The target was the type III toxin-antitoxin system CptIN family toxin from Mycoplasma anserisalpingitidis, possibly a single domain of it.

Target sequence: MKVKEGYCYHIKDEFFIKFDSQNLLINKEDNGYRPHFYAIRDFENNEILWMIPISSRIKKYKKIMNDKFSKFNRCNTIVIGEFAHRQRAFLIQNAFPIKETYIDHIHVI

Starting nanobody, numbered sequentially along the chain: QVQLVESGGGLVQAGGSLRLSCAASGSNFRILNSGWYRQAPGKERELVAAIFIGGSTNYADSVKGRFTISRDNAKNTVYLQMNSLKPEDTAVYYCNFNVLIIRSGRLVGDEYWGKGTPVTVSS

Folding the sequences together gives this model.
Amino acid sequence: MKVKEGYCYHIKDEFFIKFDSQNLLINKEDNGYRPHFYAIRDFENNEILWMIPISSRIKKYKKIMNDKFSKFNRCNTIVIGEFAHRQRAFLIQNAFPIKETYIDHIHVI
Amino acid sequence: QVQLVESGGGLVQAGGSLRLSCAASGSNFRILNSGWYRQAPGKERELVAAIFIGGSTNYADSVKGRFTISRDNAKNTVYLQMNSLKPEDTAVYYCNFNVLIIRSGRLVGDEYWGKGTPVTVSS
Repeated sequence: MKVKEGYCYHIKDEFFIKFDSQNLLINKEDNGYRPHFYAIRDFENNEILWMIPISSRIKKYKKIMNDKFSKFNRCNTIVIGEFAHRQRAFLIQNAFPIKETYIDHIHVI
Repeated sequence: QVQLVESGGGLVQAGGSLRLSCAASGSNFRILNSGWYRQAPGKERELVAAIFIGGSTNYADSVKGRFTISRDNAKNTVYLQMNSLKPEDTAVYYCNFNVLIIRSGRLVGDEYWGKGTPVTVSS
């Protein structure tokens, strides 16, 4: 499978078992596996893909965004996007580097 | 790290059309969302149109049906096609990008604004 920047993927559970981080969100949300956005390949280490976890919990993350806007007049840690007319939260604050070997399959609409 | 180049503004008669473009250049970034804002003299800057990562669009009520936002991902360029222009569309138009950048070994979000493109619609 050839991975492309700008697409969403599902990541193998083994990654989340091997790597424990306070900022690493669990690989599931509600009744399904969390899709991850492949933002960019690292230019200094081409083995590294930068992944952003996606959430459907729009109300939760809009509240966090609004709080940051009221305190700092900006929010650069969360961005709302849309896929197939559904809003998604892109959780930049939880982005992480990963090797391609941990990508399981593309998240298809 | 990201530089924006705006073009396409100017003077046009009411009922006419203009196409604005805004190209982002640089290395190690990806555009997540883009949009156009405008500011008329003595008024606050307002959103005109936005296009999101998945291709969905959002328009101000005052421009719906007349303006169309589009993008060319290969060129990192966003366009605003403005048709049926009215004198009340007179403003400076600013493009805006929400981007993802690798900085100091981390992925961070950032926001970039164009310098502004004047549009004048005469009666």

All structures and binding outcomes here were computed, and none was measured.

## Round 1: L100Y and L107K

The binder bearing L100Y and L107K was predicted to underperform the incumbent, which was the starting design. In the binder's CDR3, Leu100 had packed against target Phe37, Ile52 and Ile92, and Leu107 against target Trp50, Ile52 and Ala95. The variant could not be placed reliably. A bulky ring or a charge may have suited this nonpolar surface poorly, but the two effects could not be separated.

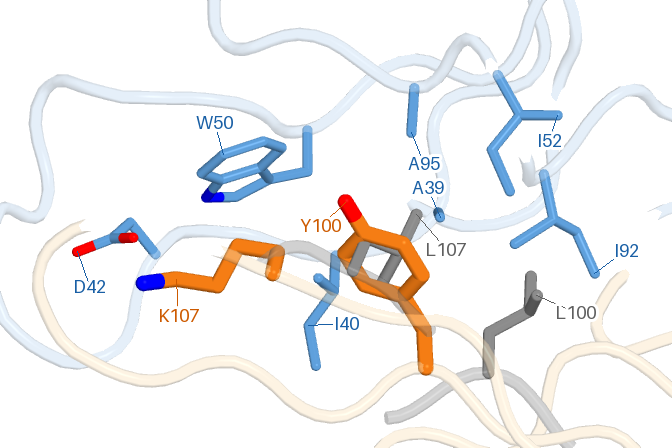
L100Y and L107K near target Trp50, Ile52 and Ile92, with old side chains gray, new ones orange and target residues blue. Throughout, dashed lines are the polar contacts of just the one model drawn; the text goes by what most predictions agree on, which may be fewer bonds.

## Round 2: G55A and L100P

Basically, G55A and L100P together pushed predicted binding downward. Gly55, in CDR2, had made no lasting contact, whereas Leu100 lay against hydrophobic target side chains. No dependable pose emerged. Proline constrains the backbone and removes a hydrogen-bond donor, while replacing glycine can strain a turn, so either substitution might have distorted its loop.

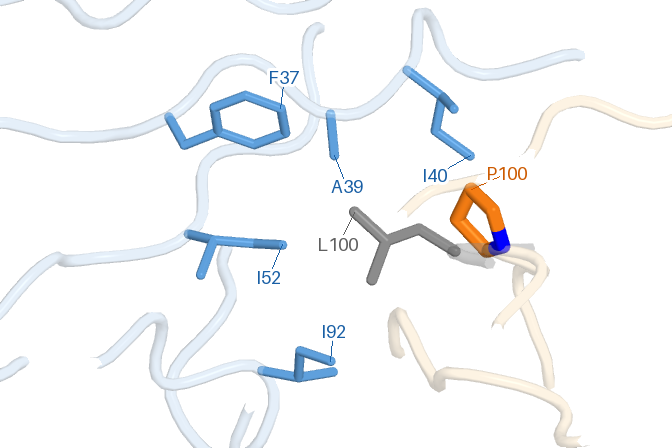
L100P near target Phe37, Ile52 and Ile92.

## Round 3: N33Y, L107N and G109L

Once N33Y, L107N and G109L were in the sequence, predicted affinity was lower. Asn33, in CDR1, had hydrogen-bonded to the backbone of target Ile80, Leu107 had covered the Trp50 patch, and Gly109 had grazed target Asn76 and Ile92. The variant's placement was uncertain. Added bulk at 33 or 109, or polarity at 107, could each have been responsible.

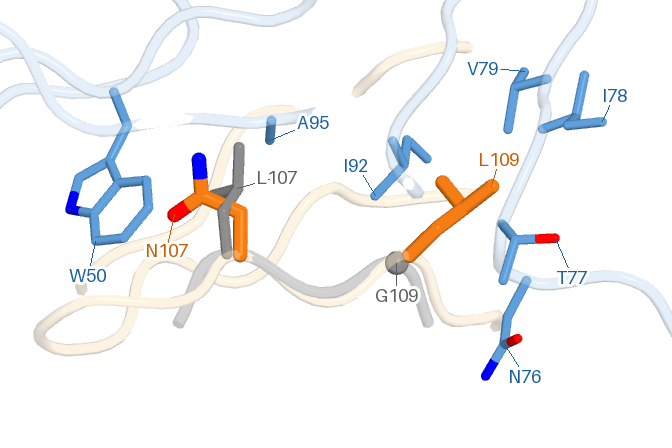
L107N and G109L near target Trp50, Asn76 and Ile92, with the variant laid onto the earlier pose.

## Round 4: R30M

The binder bearing R30M fell behind the incumbent in predicted binding. Arg30, in CDR1, had packed against target Glu5, Phe37 and Ala39, forming a salt bridge with Glu5 and a hydrogen bond to the Ala39 backbone. Methionine keeps a long, flexible chain but lacks arginine's charge and side-chain donors, which probably mattered, since the pose became unreliable.

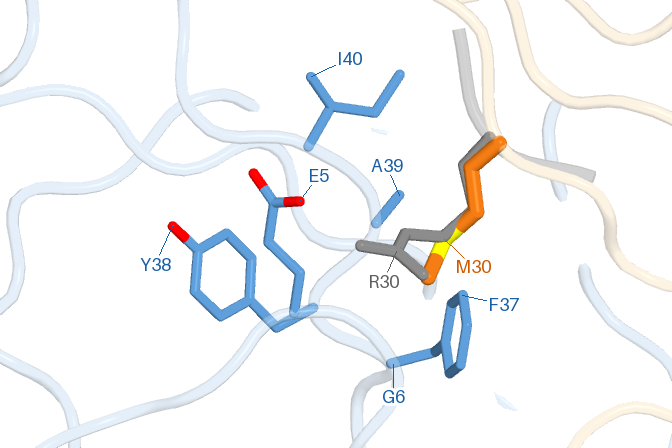
R30M near target Glu5, Phe37 and Ala39.

## Round 5: L32D

Basically, L32D drove predicted binding down. Leu32, in CDR1, had rested on target Val79 and Phe90, and with aspartate no convincing complex was found. Burying a carboxylate strips away its water, and these nonpolar side chains likely offered nothing in return. The starting design remained the incumbent.

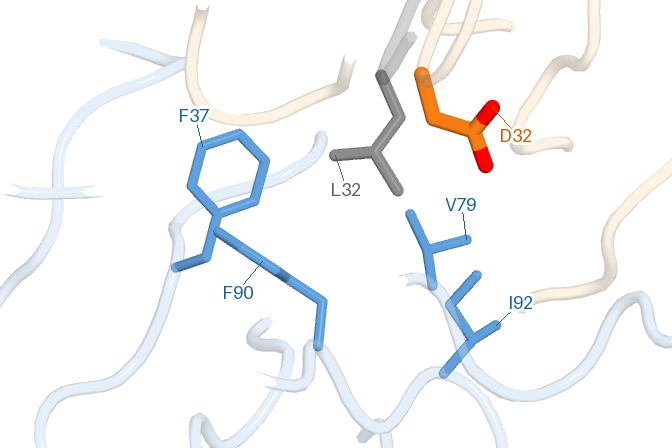
L32D near target Val79 and Phe90.

## Round 6: L100I

With L100I in the sequence, predicted affinity rose, and the substitution was kept. Ile100 retained target Ile92 but exchanged Phe37 and Ile52 for Ala39 and Ile40. Elsewhere, binder Phe52 gained packing on target Glu82 and binder Asn98 on target Val79, while binder Ser56 lost its hydrogen bond to Glu82. Isoleucine is leucine's size but branches nearer the backbone, so the gain probably came from shape.

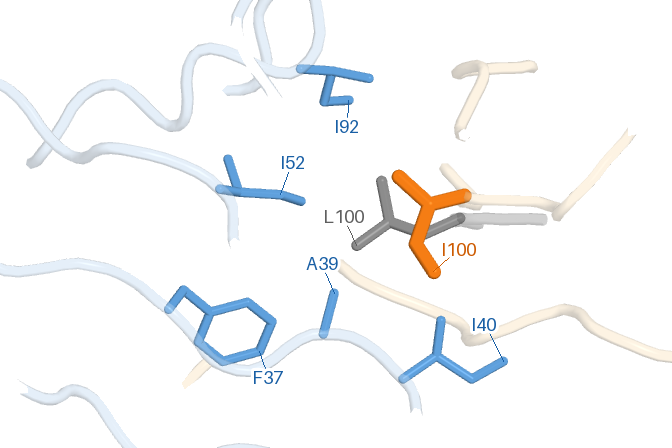
L100I near target Ala39, Ile40 and Ile92.

## Round 7: S56E

The binder bearing S56E was predicted to outperform the incumbent and replaced it. Ser56, in CDR2, had packed only on target Glu82. The longer Glu56 lay along target Glu82, Phe83, Ala84 and His85, hydrogen-bonding to both the backbone and side chain of His85. Binder Phe52 also reached target Gly81, and binder Gly54 regained a backbone hydrogen bond with Glu82. These additions apparently outweighed having two negative charges close together.

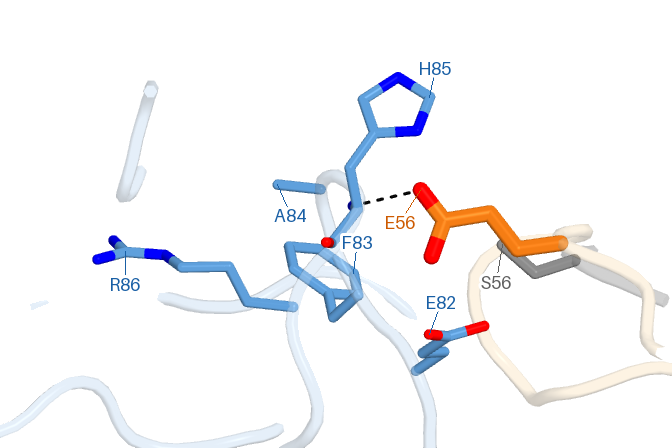
S56E near target Glu82, Phe83, Ala84 and His85.

## Round 8: I53Y

Basically, I53Y sent predicted binding sharply downward. Ile53, in CDR2, had packed on target Phe37 and Phe90. Tyr53 kept both and added target Cys8 and Phe83, and binder residues 30, 32 and 100 gained contacts too. Binder Gly54, however, lost its backbone hydrogen bond with target Glu82. The ring may have displaced the loop, but the contacts did not explain so large a drop.

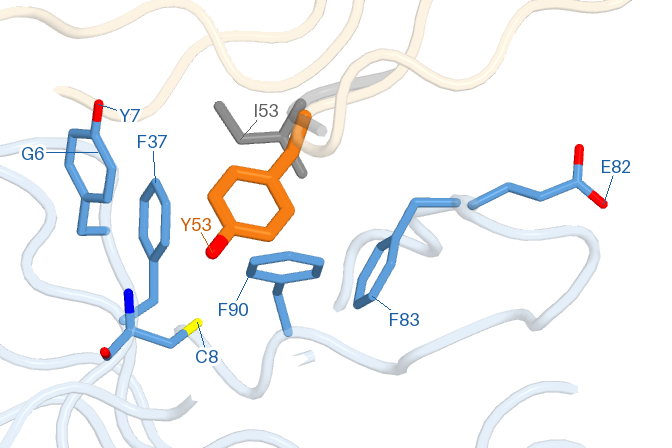
I53Y near target Cys8, Phe37, Phe83 and Phe90.

## Round 9: R30L, N98A and I102V

Once R30L, N98A and I102V were present, predicted affinity was far lower. Arg30 had been packing on target Phe37 and Ala39, while in CDR3 Asn98 lay on target Val79 and Ile102 on target Ile40 and Trp50. No trustworthy pose remained. All three side chains became shorter, so the cost may have been lost packing or lost polar groups, with no single culprit identifiable.

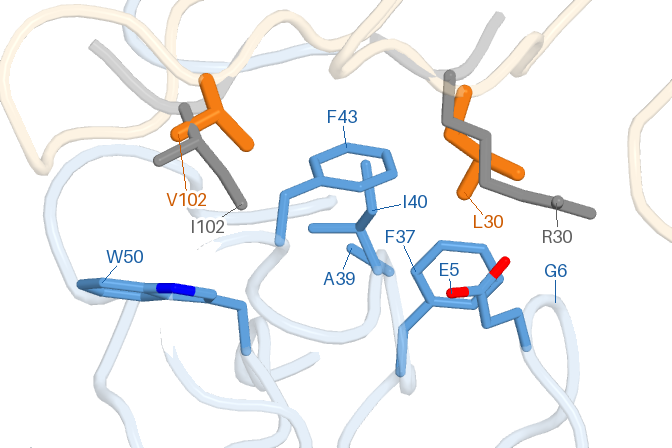
R30L and I102V near target Phe37, Ala39, Ile40 and Trp50.

## Round 10: F52L

The binder bearing F52L surpassed the incumbent in predicted binding and was carried forward. In CDR2, Phe52 had packed on target Gly81 and Glu82, whereas Leu52 touched only Gly81. The backbone hydrogen bond with Glu82 passed from binder Gly54 to Ile53, and binder Glu56 gained a backbone hydrogen bond to Glu82 while losing target Ala84 and the His85 backbone. Binder Leu32 also reached target Ile92. The smaller side chain perhaps let the loop settle better against the target strand.

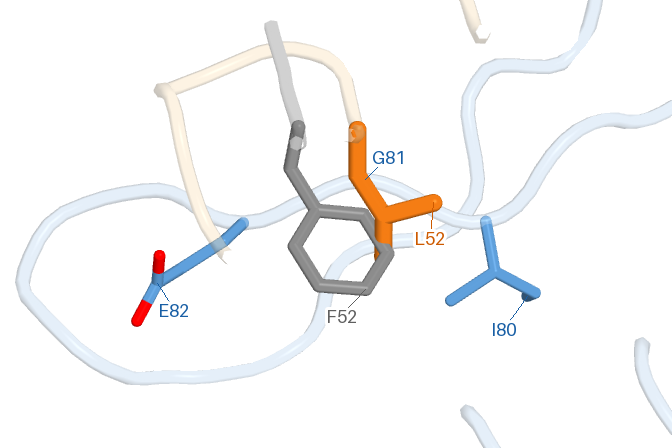
F52L near target Gly81 and Glu82.

## Round 11: I53G

Basically, I53G pushed predicted binding far down. Ile53 had combined packing on target Phe37 and Phe90 with its backbone hydrogen bond to Glu82, and the glycine variant could not be positioned with confidence. In this arrangement, removing the side chain probably left the aromatic patch uncovered and loosened the loop.

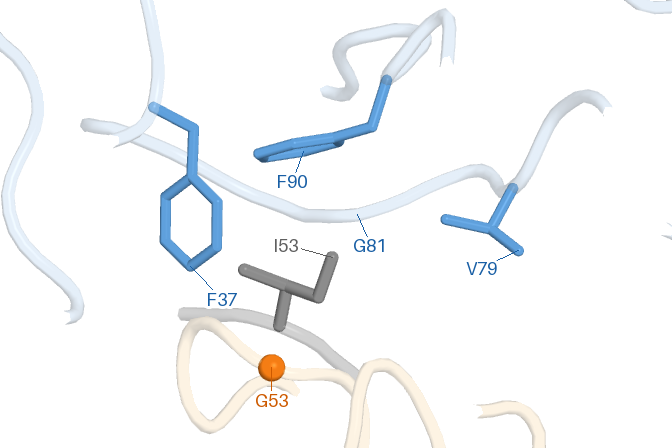
I53G near target Phe37 and Phe90, with the variant laid onto the earlier pose.

## Round 12: I53S and E56G

With I53S and E56G in place, predicted affinity was much lower, and the pose was again uncertain. Serine offered little to replace Ile53 against target Phe37 and Phe90. Glycine removed the Glu56 side chain that had packed on target Glu82, and relieving the charge repulsion there did not rescue the pair. Their separate contributions were unknown.

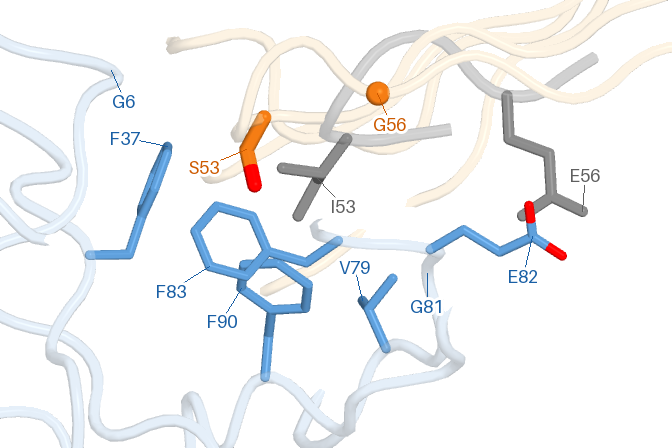
I53S and E56G near target Phe37, Glu82 and Phe90.

## Round 13: G109W and E111T

The binder bearing G109W and E111T was predicted to trail the incumbent badly. In CDR3, Gly109 had only brushed target Asn76 and Ile92, and Glu111 target Arg74 and Asn76. The variant had no reliable placement. Tryptophan may have lacked room, or removing a negative charge near Arg74 may have hurt; light contact need not mean a position is free to change.

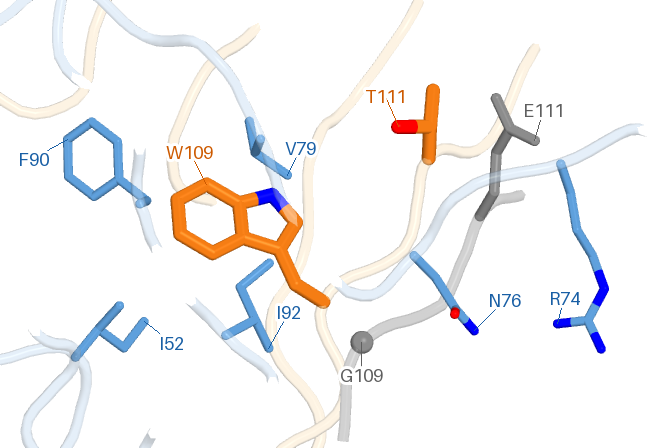
G109W and E111T near target Arg74, Asn76 and Ile92.

## Round 14: N33L, I53G and T57A

Basically, N33L, I53G and T57A together lifted predicted binding, and all three entered the incumbent. Leu33 packed on target Val79, replacing the hydrogen bond from Asn33 to the Ile80 backbone. Gly53 gave up the packing and backbone bond of Ile53 and merely skimmed target Gly6 and Phe37. Position 57, in CDR2, made no lasting contact before or after.

The interface also shifted. Binder Arg30 moved from target Phe37 and Ala39 to Glu5 and Ile40, binder Leu32 gained target Phe90, and binder Glu56 lost its backbone bond to Glu82. Binder Gly54 now hydrogen-bonded with target Gly6 and Tyr7. Since I53G alone had fared so poorly in the predictions, its effect evidently depended on one or both companions, perhaps through this rearrangement.

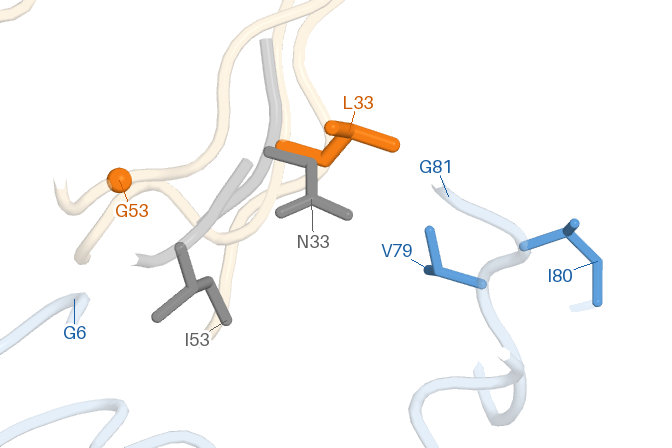
I53G and N33L near target Gly6, Val79 and Ile80, with the old binder laid onto the new pose.

## Round 15: G54L and I102H

Once G54L and I102H were introduced, predicted affinity was higher, and both were retained. Leu54 preserved its backbone hydrogen bonds with target Gly6 and Tyr7 and added packing on Tyr7. Ile102 had packed on target Ile40, Asp42 and Trp50; His102 still lay on Trp50 and hydrogen-bonded to both Asp42 and Trp50, as a polar ring can.

In addition, binder Leu33 reached target Phe83, binder Leu52 reached target Phe37, and binder Asn58 hydrogen-bonded to the Glu82 backbone. Either substitution could have supplied the gain.

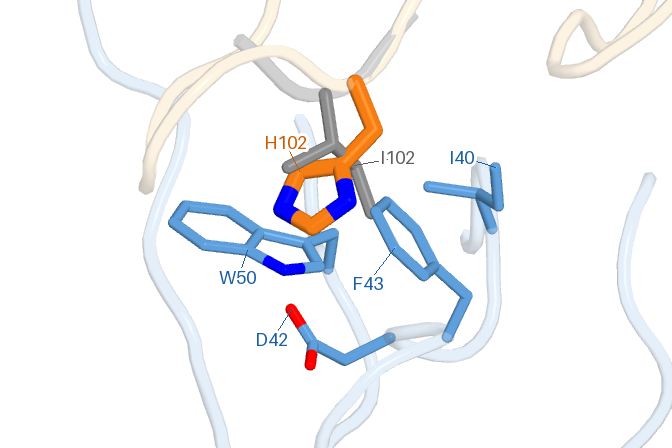
I102H near target Ile40, Asp42 and Trp50.

## Round 16: L54K

The binder bearing L54K was predicted to perform much like the incumbent, so Leu54 stayed. Lys54 kept the same backbone hydrogen bonds and packed on target Gly6 as well as Tyr7, while binder Glu56 lost contact with target Phe83. Backbone bonds need no particular side chain, and lysine's hydrocarbon stem probably stood in for leucine.

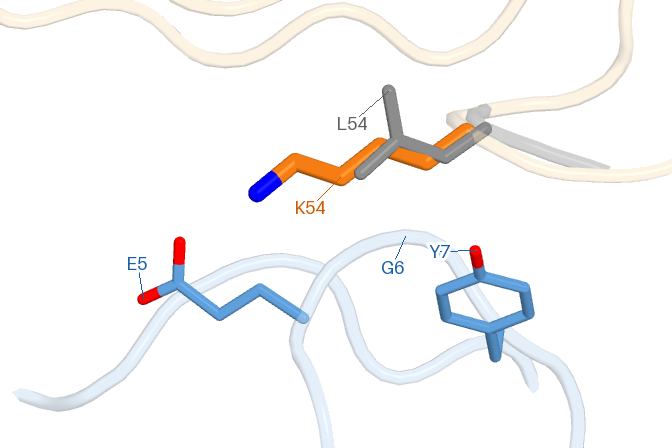
L54K near target Gly6 and Tyr7.

## Round 17: L33F and L52Y

Basically, L33F and L52Y pulled predicted binding steeply downward. Binder Leu33 had fitted against target Val79 and Phe83, and binder Leu52 against target Phe37, Phe83 and Phe90. With two aromatic rings in their place, no credible pose was found. Overcrowding around Phe83 was plausible, although neither substitution was tested alone.

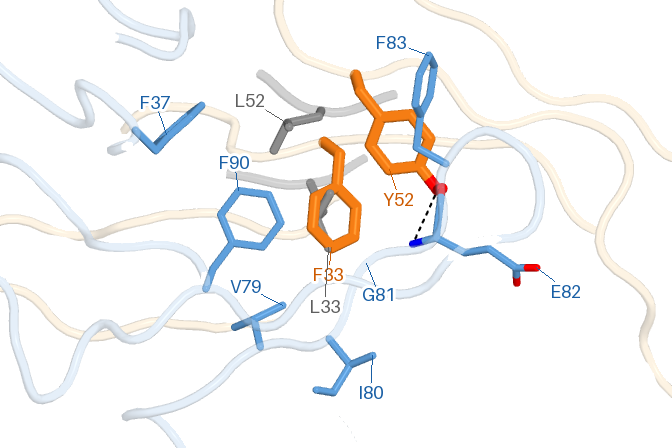
L33F and L52Y near target Phe37, Val79, Phe83 and Phe90.

## Round 18: L107G

With L107G in the sequence, predicted affinity was far lower, and the complex could not be modelled confidently. Leu107 had still been packing on target Trp50, Ile52 and Ala95. This lone substitution suggested that the patch needed hydrophobic cover, consistent with the earlier variants carrying lysine or asparagine here, although glycine's flexibility might also have contributed.

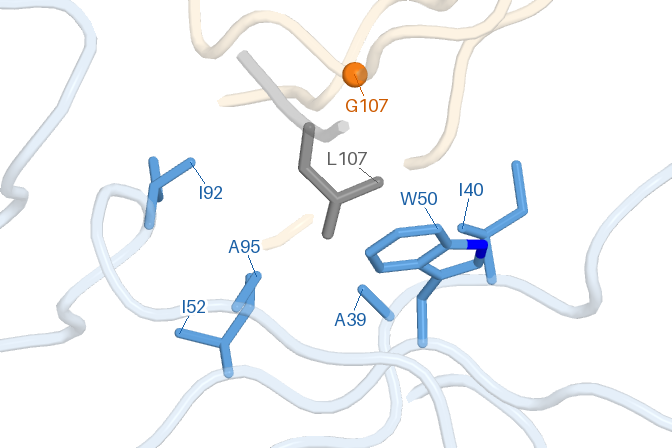
L107G near target Trp50, Ile52 and Ala95, with the variant laid onto the earlier pose.

## What the predictions favored

The best design came from round 15 and carried N33L, F52L, I53G, G54L, S56E, T57A, L100I and I102H. Its interface was modelled with confidence, and it was predicted to bind far better than the starting nanobody.

Final sequence: QVQLVESGGGLVQAGGSLRLSCAASGSNFRILLSGWYRQAPGKERELVAAILGLGEANYADSVKGRFTISRDNAKNTVYLQMNSLKPEDTAVYYCNFNVIIHRSGRLVGDEYWGKGTPVTVSS

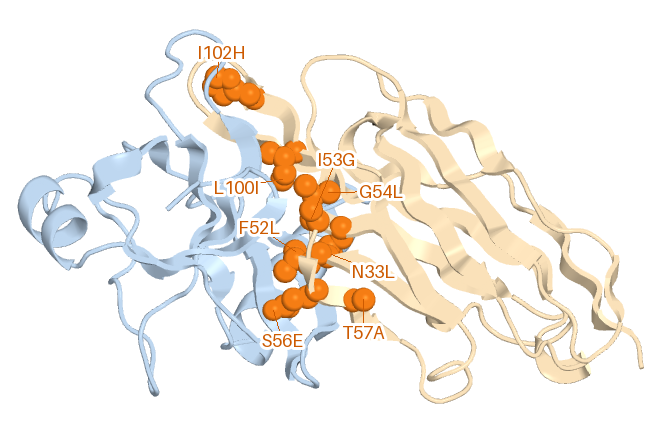
The final complex, with the target pale blue, the binder pale orange and side chains differing from the start as orange spheres.

The predictions favored medium-sized aliphatic side chains over two hydrophobic regions of the target. Binder Leu32, Leu33 and Leu52 covered target Phe37, Val79, Phe83 and Phe90, while binder Ile100 and Leu107 covered target Ala39, Trp50, Ile52, Ile92 and Ala95.

Around these regions, the favored design supplied matching polar groups. Binder Arg30 and Asp110 formed salt bridges with target Glu5 and Arg74, respectively, and binder His102 hydrogen-bonded to target Asp42 and Trp50. Binder Asn58 bonded to the target Glu82 backbone, and binder Gly109 to that of Asn76. Binder position 54 paired with target Gly6 and Tyr7 through its backbone and accepted leucine or lysine. Glutamate was preferred to serine at binder position 56, ending up against target Phe83 and Ile109.

The predictions argued against aspartate at binder position 32, methionine at 30, tyrosine at 53 and glycine at 107. Combinations placing aromatic rings at 33, 52, 100 or 109 also lost ground, though those rings were not tested singly. Glycine at 53 was favored only in the company of Leu33 and Ala57.